Engineer: The target is a bacterial helix-turn-helix domain-containing protein: MSLQIIDSIVSIQVEQQVKEIITVLKPMLEDIISGVTLEYMDYQQASEYLGVSVGTIRKYVTQYGLPVIKIDTVIRFKKSDIDSFMERYKG

The starting nanobody, numbered sequentially along its chain, is: QVQLQESGGGLVQAGGSLRLSCTASGRTSDIVTMGWFRQAPGKEREFVATVDVDDGYTDYADSVKGRFTISRDNAKNTVYLQMNSLKPEDTAVYYCAALVATGYGTSGTENYWGQGTQVTVSS

This is the structural model for those sequences.
Amino acid sequence: MSLQIIDSIVSIQVEQQVKEIITVLKPMLEDIISGVTLEYMDYQQASEYLGVSVGTIRKYVTQYGLPVIKIDTVIRFKKSDIDSFMERYKG
Amino acid sequence: QVQLQESGGGLVQAGGSLRLSCTASGRTSDIVTMGWFRQAPGKEREFVATVDVDDGYTDYADSVKGRFTISRDNAKNTVYLQMNSLKPEDTAVYYCAALVATGYGTSGTENYWGQGTQVTVSS
Repeated sequence: MSLQIIDSIVSIQVEQQVKEIITVLKPMLEDIISGVTLEYMDYQQASEYLGVSVGTIRKYVTQYGLPVIKIDTVIRFKKSDIDSFMERYKG
Repeated sequence: QVQLQESGGGLVQAGGSLRLSCTASGRTSDIVTMGWFRQAPGKEREFVATVDVDDGYTDYADSVKGRFTISRDNAKNTVYLQMNSLKPEDTAVYYCAALVATGYGTSGTENYWGQGTQVTVSS
């Protein structure tokens, strides 16, 4: 049995393993990209993002220092500020 | 940048009532929330009640629910705290507070405080 036949079999197996890894990773990457699409959130969106009530988001603002962006009557939460807020209280 | 003026404190017997008021002046368009905190001697300042300026959403500390009512007159930038069924444990300096967004499209908030008004409930 020649070395070229063994090398060809190993190359096919490596290519198949790479395809399987990409197949598993692609939907995980698409979920991650989906989760990053909301850079600025209103009260309802922030509550869904954190899995808490809107009332809890308001308490985070008034009592725990979650920062807001206010333009006239419009209030928004920057995703990075929410994430930083959660890191301060993690654990 | 925001000034807060409280009034309405005083001495009252247990079971009595008082109404506090607080008027905001200055750059009031950036106010997110107004409310009341209190501090008894030797204790940390504690939350009492808030009202959100945009939609009137209110929140209360458990110790005052059903006895205190917060309200706001948007036209006058004034918040009121109606305190009923007062107890000696309610004795404290009551501070008006305003949570103000930093503005300019930036994320951030800043607290402003009044000078405080003494509420004393005798038994």

Analyst: All the structures and binding effects here come from computation rather than measurement.

Engineer: The binder's V32, in CDR1, lightly brushes target Y43, V61, V68, K70 and I75. Is V32→T worth pursuing for binding?

Analyst: No, it is predicted to bind worse than the starting design. No reliable pose emerges, but a hydroxyl may be unwelcome among these largely nonpolar neighbours.

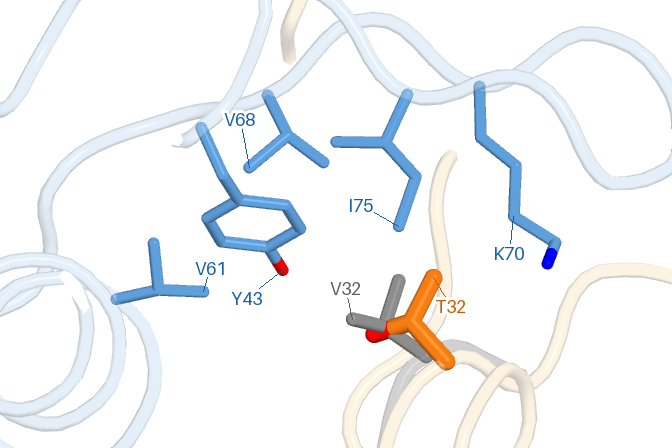
V32→T overlaid on the earlier pose, with the old side chain gray, the new one orange, and target Y43, V61, V68, K70 and I75 blue. Here and below, any dashes link polar atoms that lie close in one sampled model; the description keeps to bonds found in a majority of the models.

Engineer: In CDR3, G108 shares a backbone hydrogen bond with target V68, and T109 grazes target L66, P67 and V68. Is G108→F with T109→W an improvement or a regression?

Analyst: A predicted regression, with no dependable placement on the target. Two large rings may crowd the backbone pairing, though either mutation could be responsible.

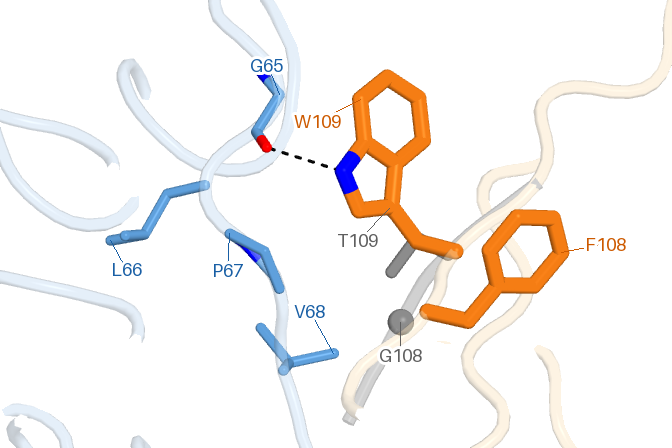
G108→F and T109→W beside target G65, L66, P67 and V68.

Engineer: D59 in CDR2 skims target K59 and Q63, while T106 in CDR3 skims target V68 and I69. Does binding survive D59→L with T106→V?

Analyst: Yes, and it is predicted to improve, making this the best design so far. L59 packs against target R58 and K59, binder Y57 gains contact with target G55, and V106 remains peripheral. Leucine may suit the hydrocarbon stems of those basic residues, but neither mutation is tested alone.

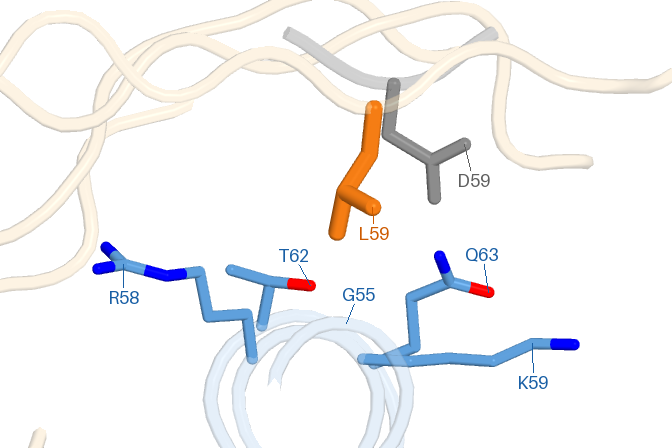
D59→L among target G55, R58, K59, T62 and Q63.

Engineer: N111 in CDR3 has no consistent contact with the target. How would binding shift with N111→Y?

Analyst: It is expected to strengthen, so Y111 joins L59 and V106 in the best design so far. The tyrosine rests on target T62 and hydrogen-bonds to its backbone, probably spanning a gap that asparagine cannot. Binder L59 trades target K59 for T62, and binder Y104 meets target I71.

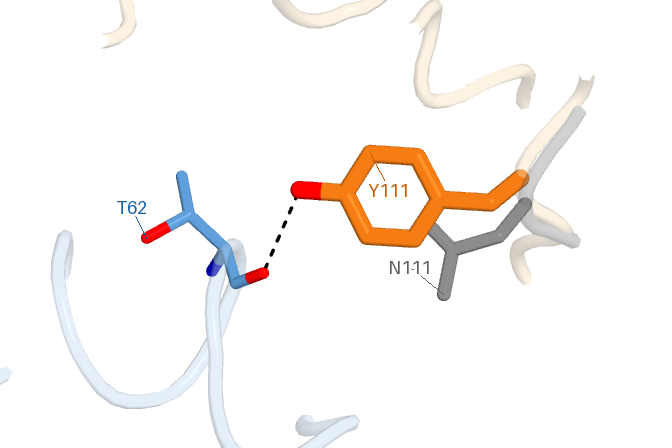
N111→Y beside target T62.

Engineer: L99 in CDR3 packs against target V61, and G108 pairs with the backbone of target V68. Is L99→V with G108→S worth pursuing?

Analyst: No, predicted binding is far worse. V99 only grazes target V61 and T62, and S108 loses the hydrogen bond. New packing elsewhere, including binder A101 on target V68, apparently cannot make up for two weakened anchors.

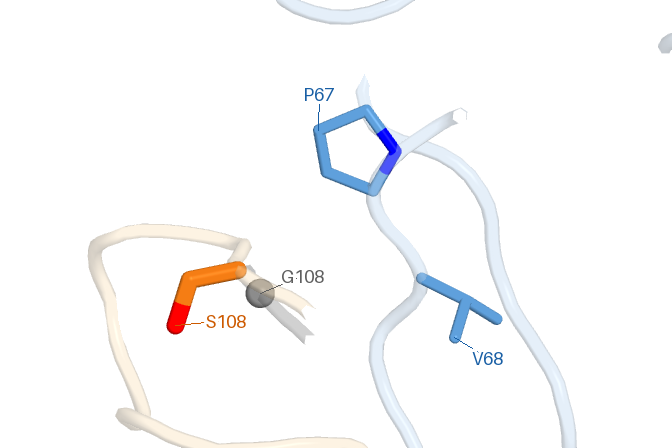
G108→S beside target P67 and V68.

Engineer: D54 in CDR2 forms a salt bridge with target K70 and leans on target T73. Is D54→P an improvement or a regression over the best design so far?

Analyst: A computed regression. Proline keeps only a faint contact with target T73. Losing the charge pair is a likely cause, even though binder S29 gains a backbone hydrogen bond to target K70.

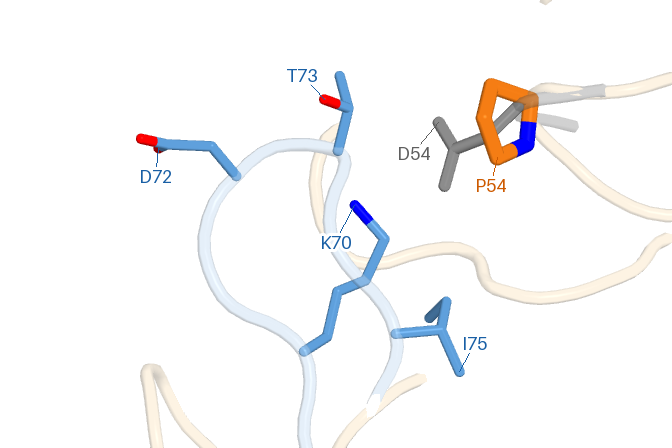
D54→P near target K70, D72, T73 and I75.

Engineer: In CDR3, A101 sits against target K70 and Y104 against target I71. Does binding survive A101→P with Y104→F intact?

Analyst: No, it weakens in the prediction. P101 merely brushes target V68 and K70, and F104 has no lasting contact. Binder S107 also loses its packing on target I69, and G108 its backbone bond, suggesting that the pair disturbs the wider loop.

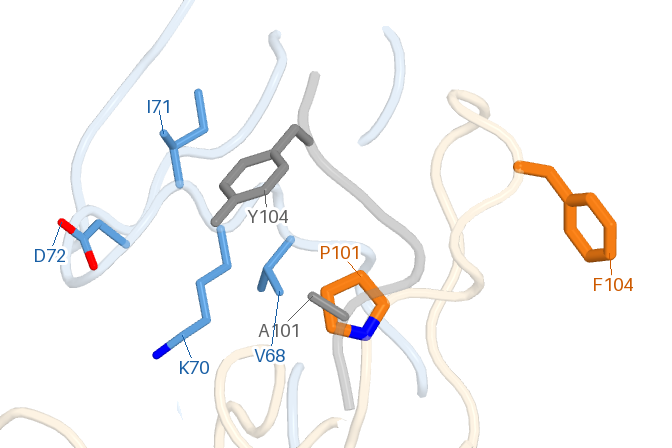
A101→P and Y104→F with target V68, K70, I71 and D72.

Engineer: How would binding shift if the binder took on L99→E, replacing the leucine against target V61?

Analyst: It is predicted to weaken sharply. There is no trustworthy pose to inspect, but burying a charge against valine would plausibly be costly.

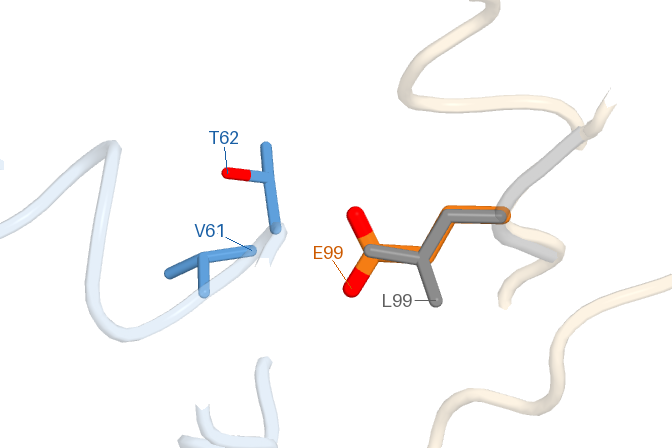
L99→E overlaid on the earlier pose, beside target V61 and T62.

Engineer: S107 in CDR3 packs against target I69 and hydrogen-bonds to target D81, while Y111 holds target T62. Is S107→L with Y111→N worth pursuing?

Analyst: No, modelled binding is far worse, and the pose is uncertain. Leucine cannot supply serine's side-chain hydrogen bond, and the reversion removes a helpful tyrosine, so both may contribute.

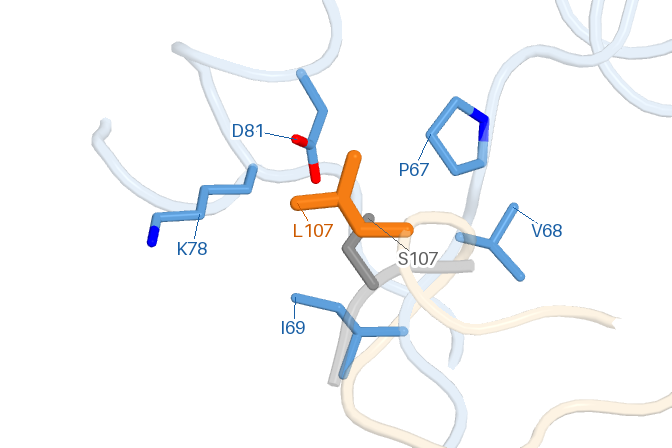
S107→L overlaid on the earlier pose, with target P67, V68, I69, K78 and D81.

Engineer: In CDR3, L99 rests on target V61 and G103 just reaches target K70. Is L99→V with G103→S an improvement or a regression?

Analyst: A large predicted regression. V99 only skims target V61 and T62, and S103 makes no stable contact, although binder Y111 gains a hydrogen bond to the backbone of target V61. Valine may be too short, but both mutants containing it also replace a glycine.

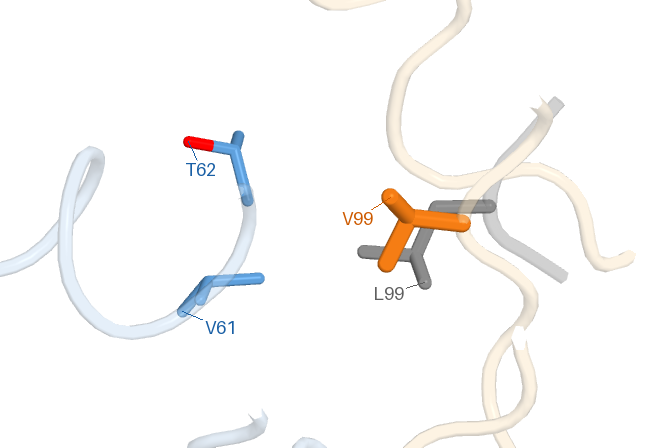
L99→V beside target V61 and T62.

Engineer: T33 in CDR1 packs against target T62. Does binding survive T33→S intact?

Analyst: Yes, predicted binding is about the same, and the best design so far keeps threonine. S33 hardly touches target T62, and binder L59 loses its packing there, so those particular contacts seem dispensable.

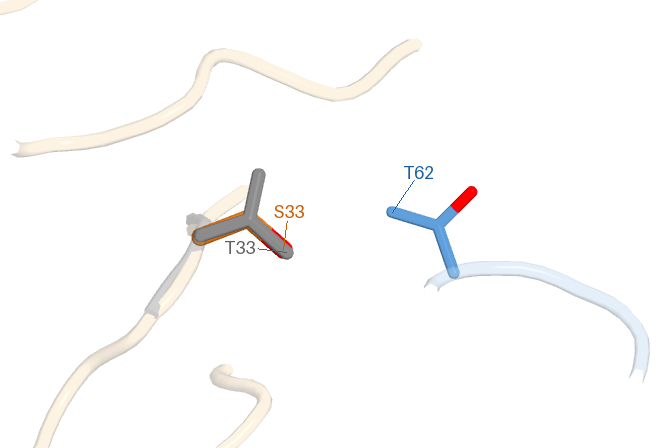
T33→S beside target T62.

Engineer: Binder G103 makes only glancing contact with target K70. How would binding shift with G103→D?

Analyst: It is expected to weaken greatly. D103 finds no steady partner, and the contacts don't explain so large a loss. Perhaps the loop needs a backbone shape that glycine adopts most easily.

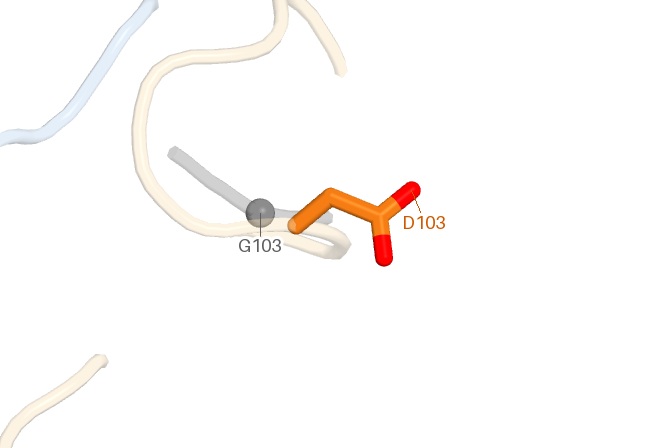
G103→D, with no target residue close enough to be drawn.

Engineer: D52 in CDR2 forms a salt bridge with target R58, and binder S107 engages target I69 and D81. Is D52→A with S107→T worth pursuing?

Analyst: No, it is computed to bind worse. A52 loses the bridge, while T107 keeps the hydrogen bond and packs against target P67 and D81 instead of I69. Among other shifts, binder D54 leaves target K70 and T73 for R58. The disrupted charge network may be the cost, though the threonine could contribute.

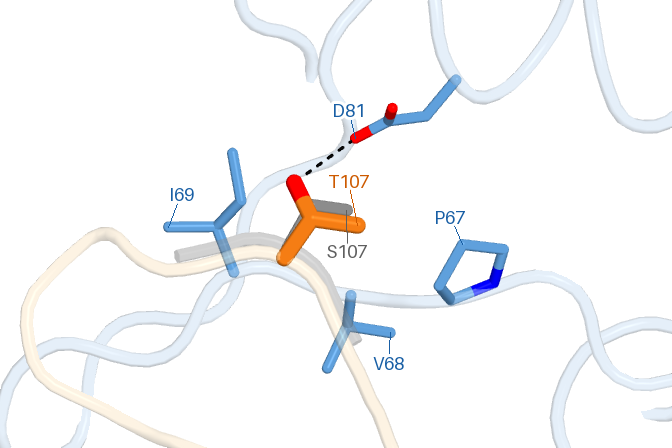
S107→T with target P67, V68, I69 and D81.

Engineer: Binder G108 bonds to the backbone of target V68, and Y111 to that of target T62. Is G108→R with Y111→N an improvement or a regression?

Analyst: A large regression in predicted binding. R108 only brushes target P67 and V68, and N111 has no regular contact. Losing both hydrogen bonds and the ring's packing probably explains it.

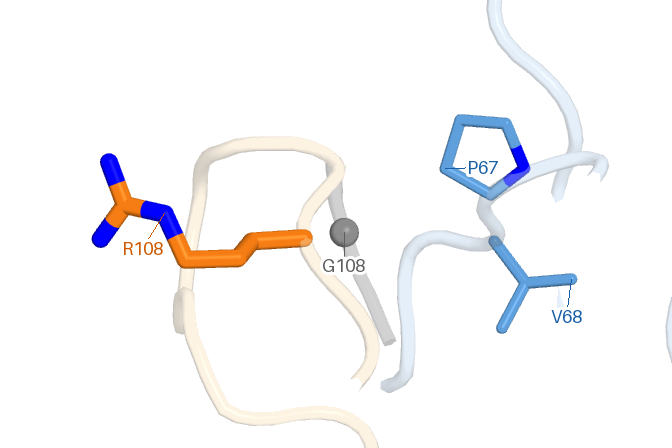
G108→R beside target P67 and V68.

Engineer: Y57 in CDR2 lies against target G55 and R58, and binder G108 pairs with target V68. Does binding survive Y57→L with G108→L?

Analyst: No, it is predicted to weaken severely, without a convincing pose. Every mutant replacing G108 fares poorly, which suggests there is little room for a side chain, but each carries a second mutation. Here the lost aromatic surface may matter too.

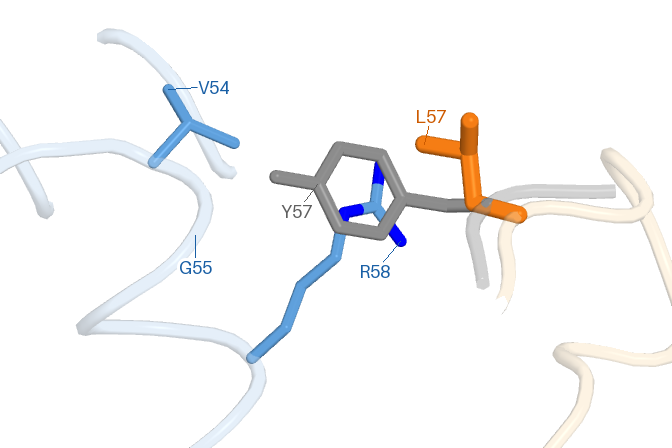
Y57→L near target V54, G55 and R58.

Engineer: How would binding shift with T33→H, at the CDR1 position resting on target T62?

Analyst: It is predicted to strengthen, and H33 enters the best design so far. Histidine still packs against target T62, now joined by binder T50, while binder S29 and I31 gain backbone hydrogen bonds to target K70. Binder L59 loses its packing on target T62, as Y104 does on target I71. The ring may help by settling CDR1 into a more favorable position.

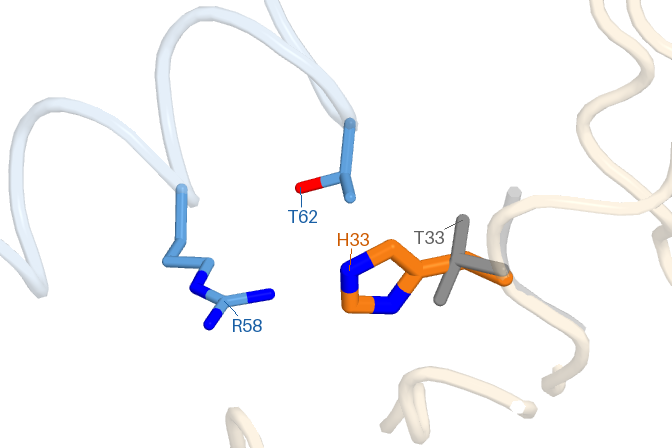
T33→H beside target R58 and T62.

Engineer: Binder V106 grazes target V68 and I69, while Y111 packs and hydrogen-bonds at target T62. Is V106→R with Y111→N worth pursuing?

Analyst: No, predicted binding is far worse, and no clear pose emerges. Removing the tyrosine probably hurts, and arginine may fit poorly beside nonpolar residues, but their shares can't be separated.

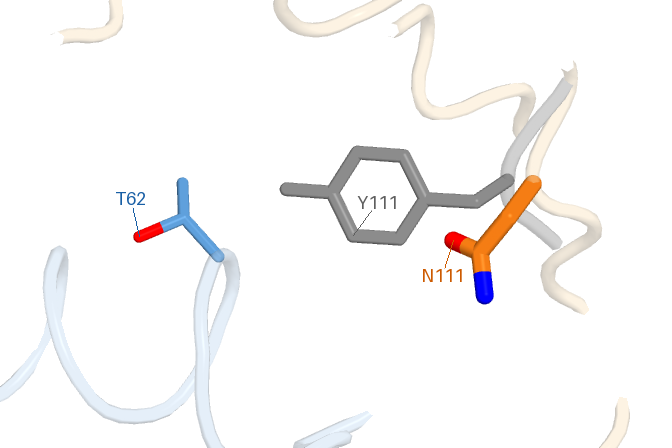
Y111→N overlaid on the earlier pose, beside target T62.

Engineer: Which design is best overall?

Analyst: The one carrying T33→H, D59→L, T106→V and N111→Y. It has a confidently modelled interface and is predicted to bind far better than the start: QVQLQESGGGLVQAGGSLRLSCTASGRTSDIVHMGWFRQAPGKEREFVATVDVDDGYTLYADSVKGRFTISRDNAKNTVYLQMNSLKPEDTAVYYCAALVATGYGVSGTEYYWGQGTQVTVSS

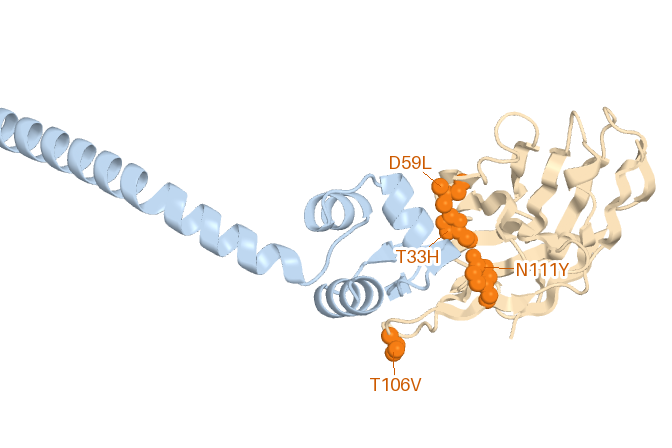
The final complex, with the target pale blue, the binder pale orange, and side chains that differ from the start as orange spheres.

Engineer: What does this target want from a binder?

Analyst: The predictions favor close packing around target V61 and T62, with leucine at binder position 99, histidine at 33 and tyrosine at 111. Each of those two rings improves predicted binding as a single mutation. Nearby, framework F47 covers target Q63.

They also favor acidic partners for the target's basic residues: binder D52 and D55 for R58, and binder D54 for K70. Binder Y57 and L59 add packing on target R58, though leucine's benefit appears only together with V106. In CDR1, nonpolar V32 meets target I75 while the backbone bonds to target K70. In CDR3, small residues seem to fit best, with S107 bonding to target D81 and G108 pairing with target V68.

The predictions argue against polar threonine at binder position 32, acidic residues at 99 or 103, and proline at 54. With less certainty, because those mutations come in pairs, they also discourage shortening L99, removing the charge of D52 or giving G108 a side chain.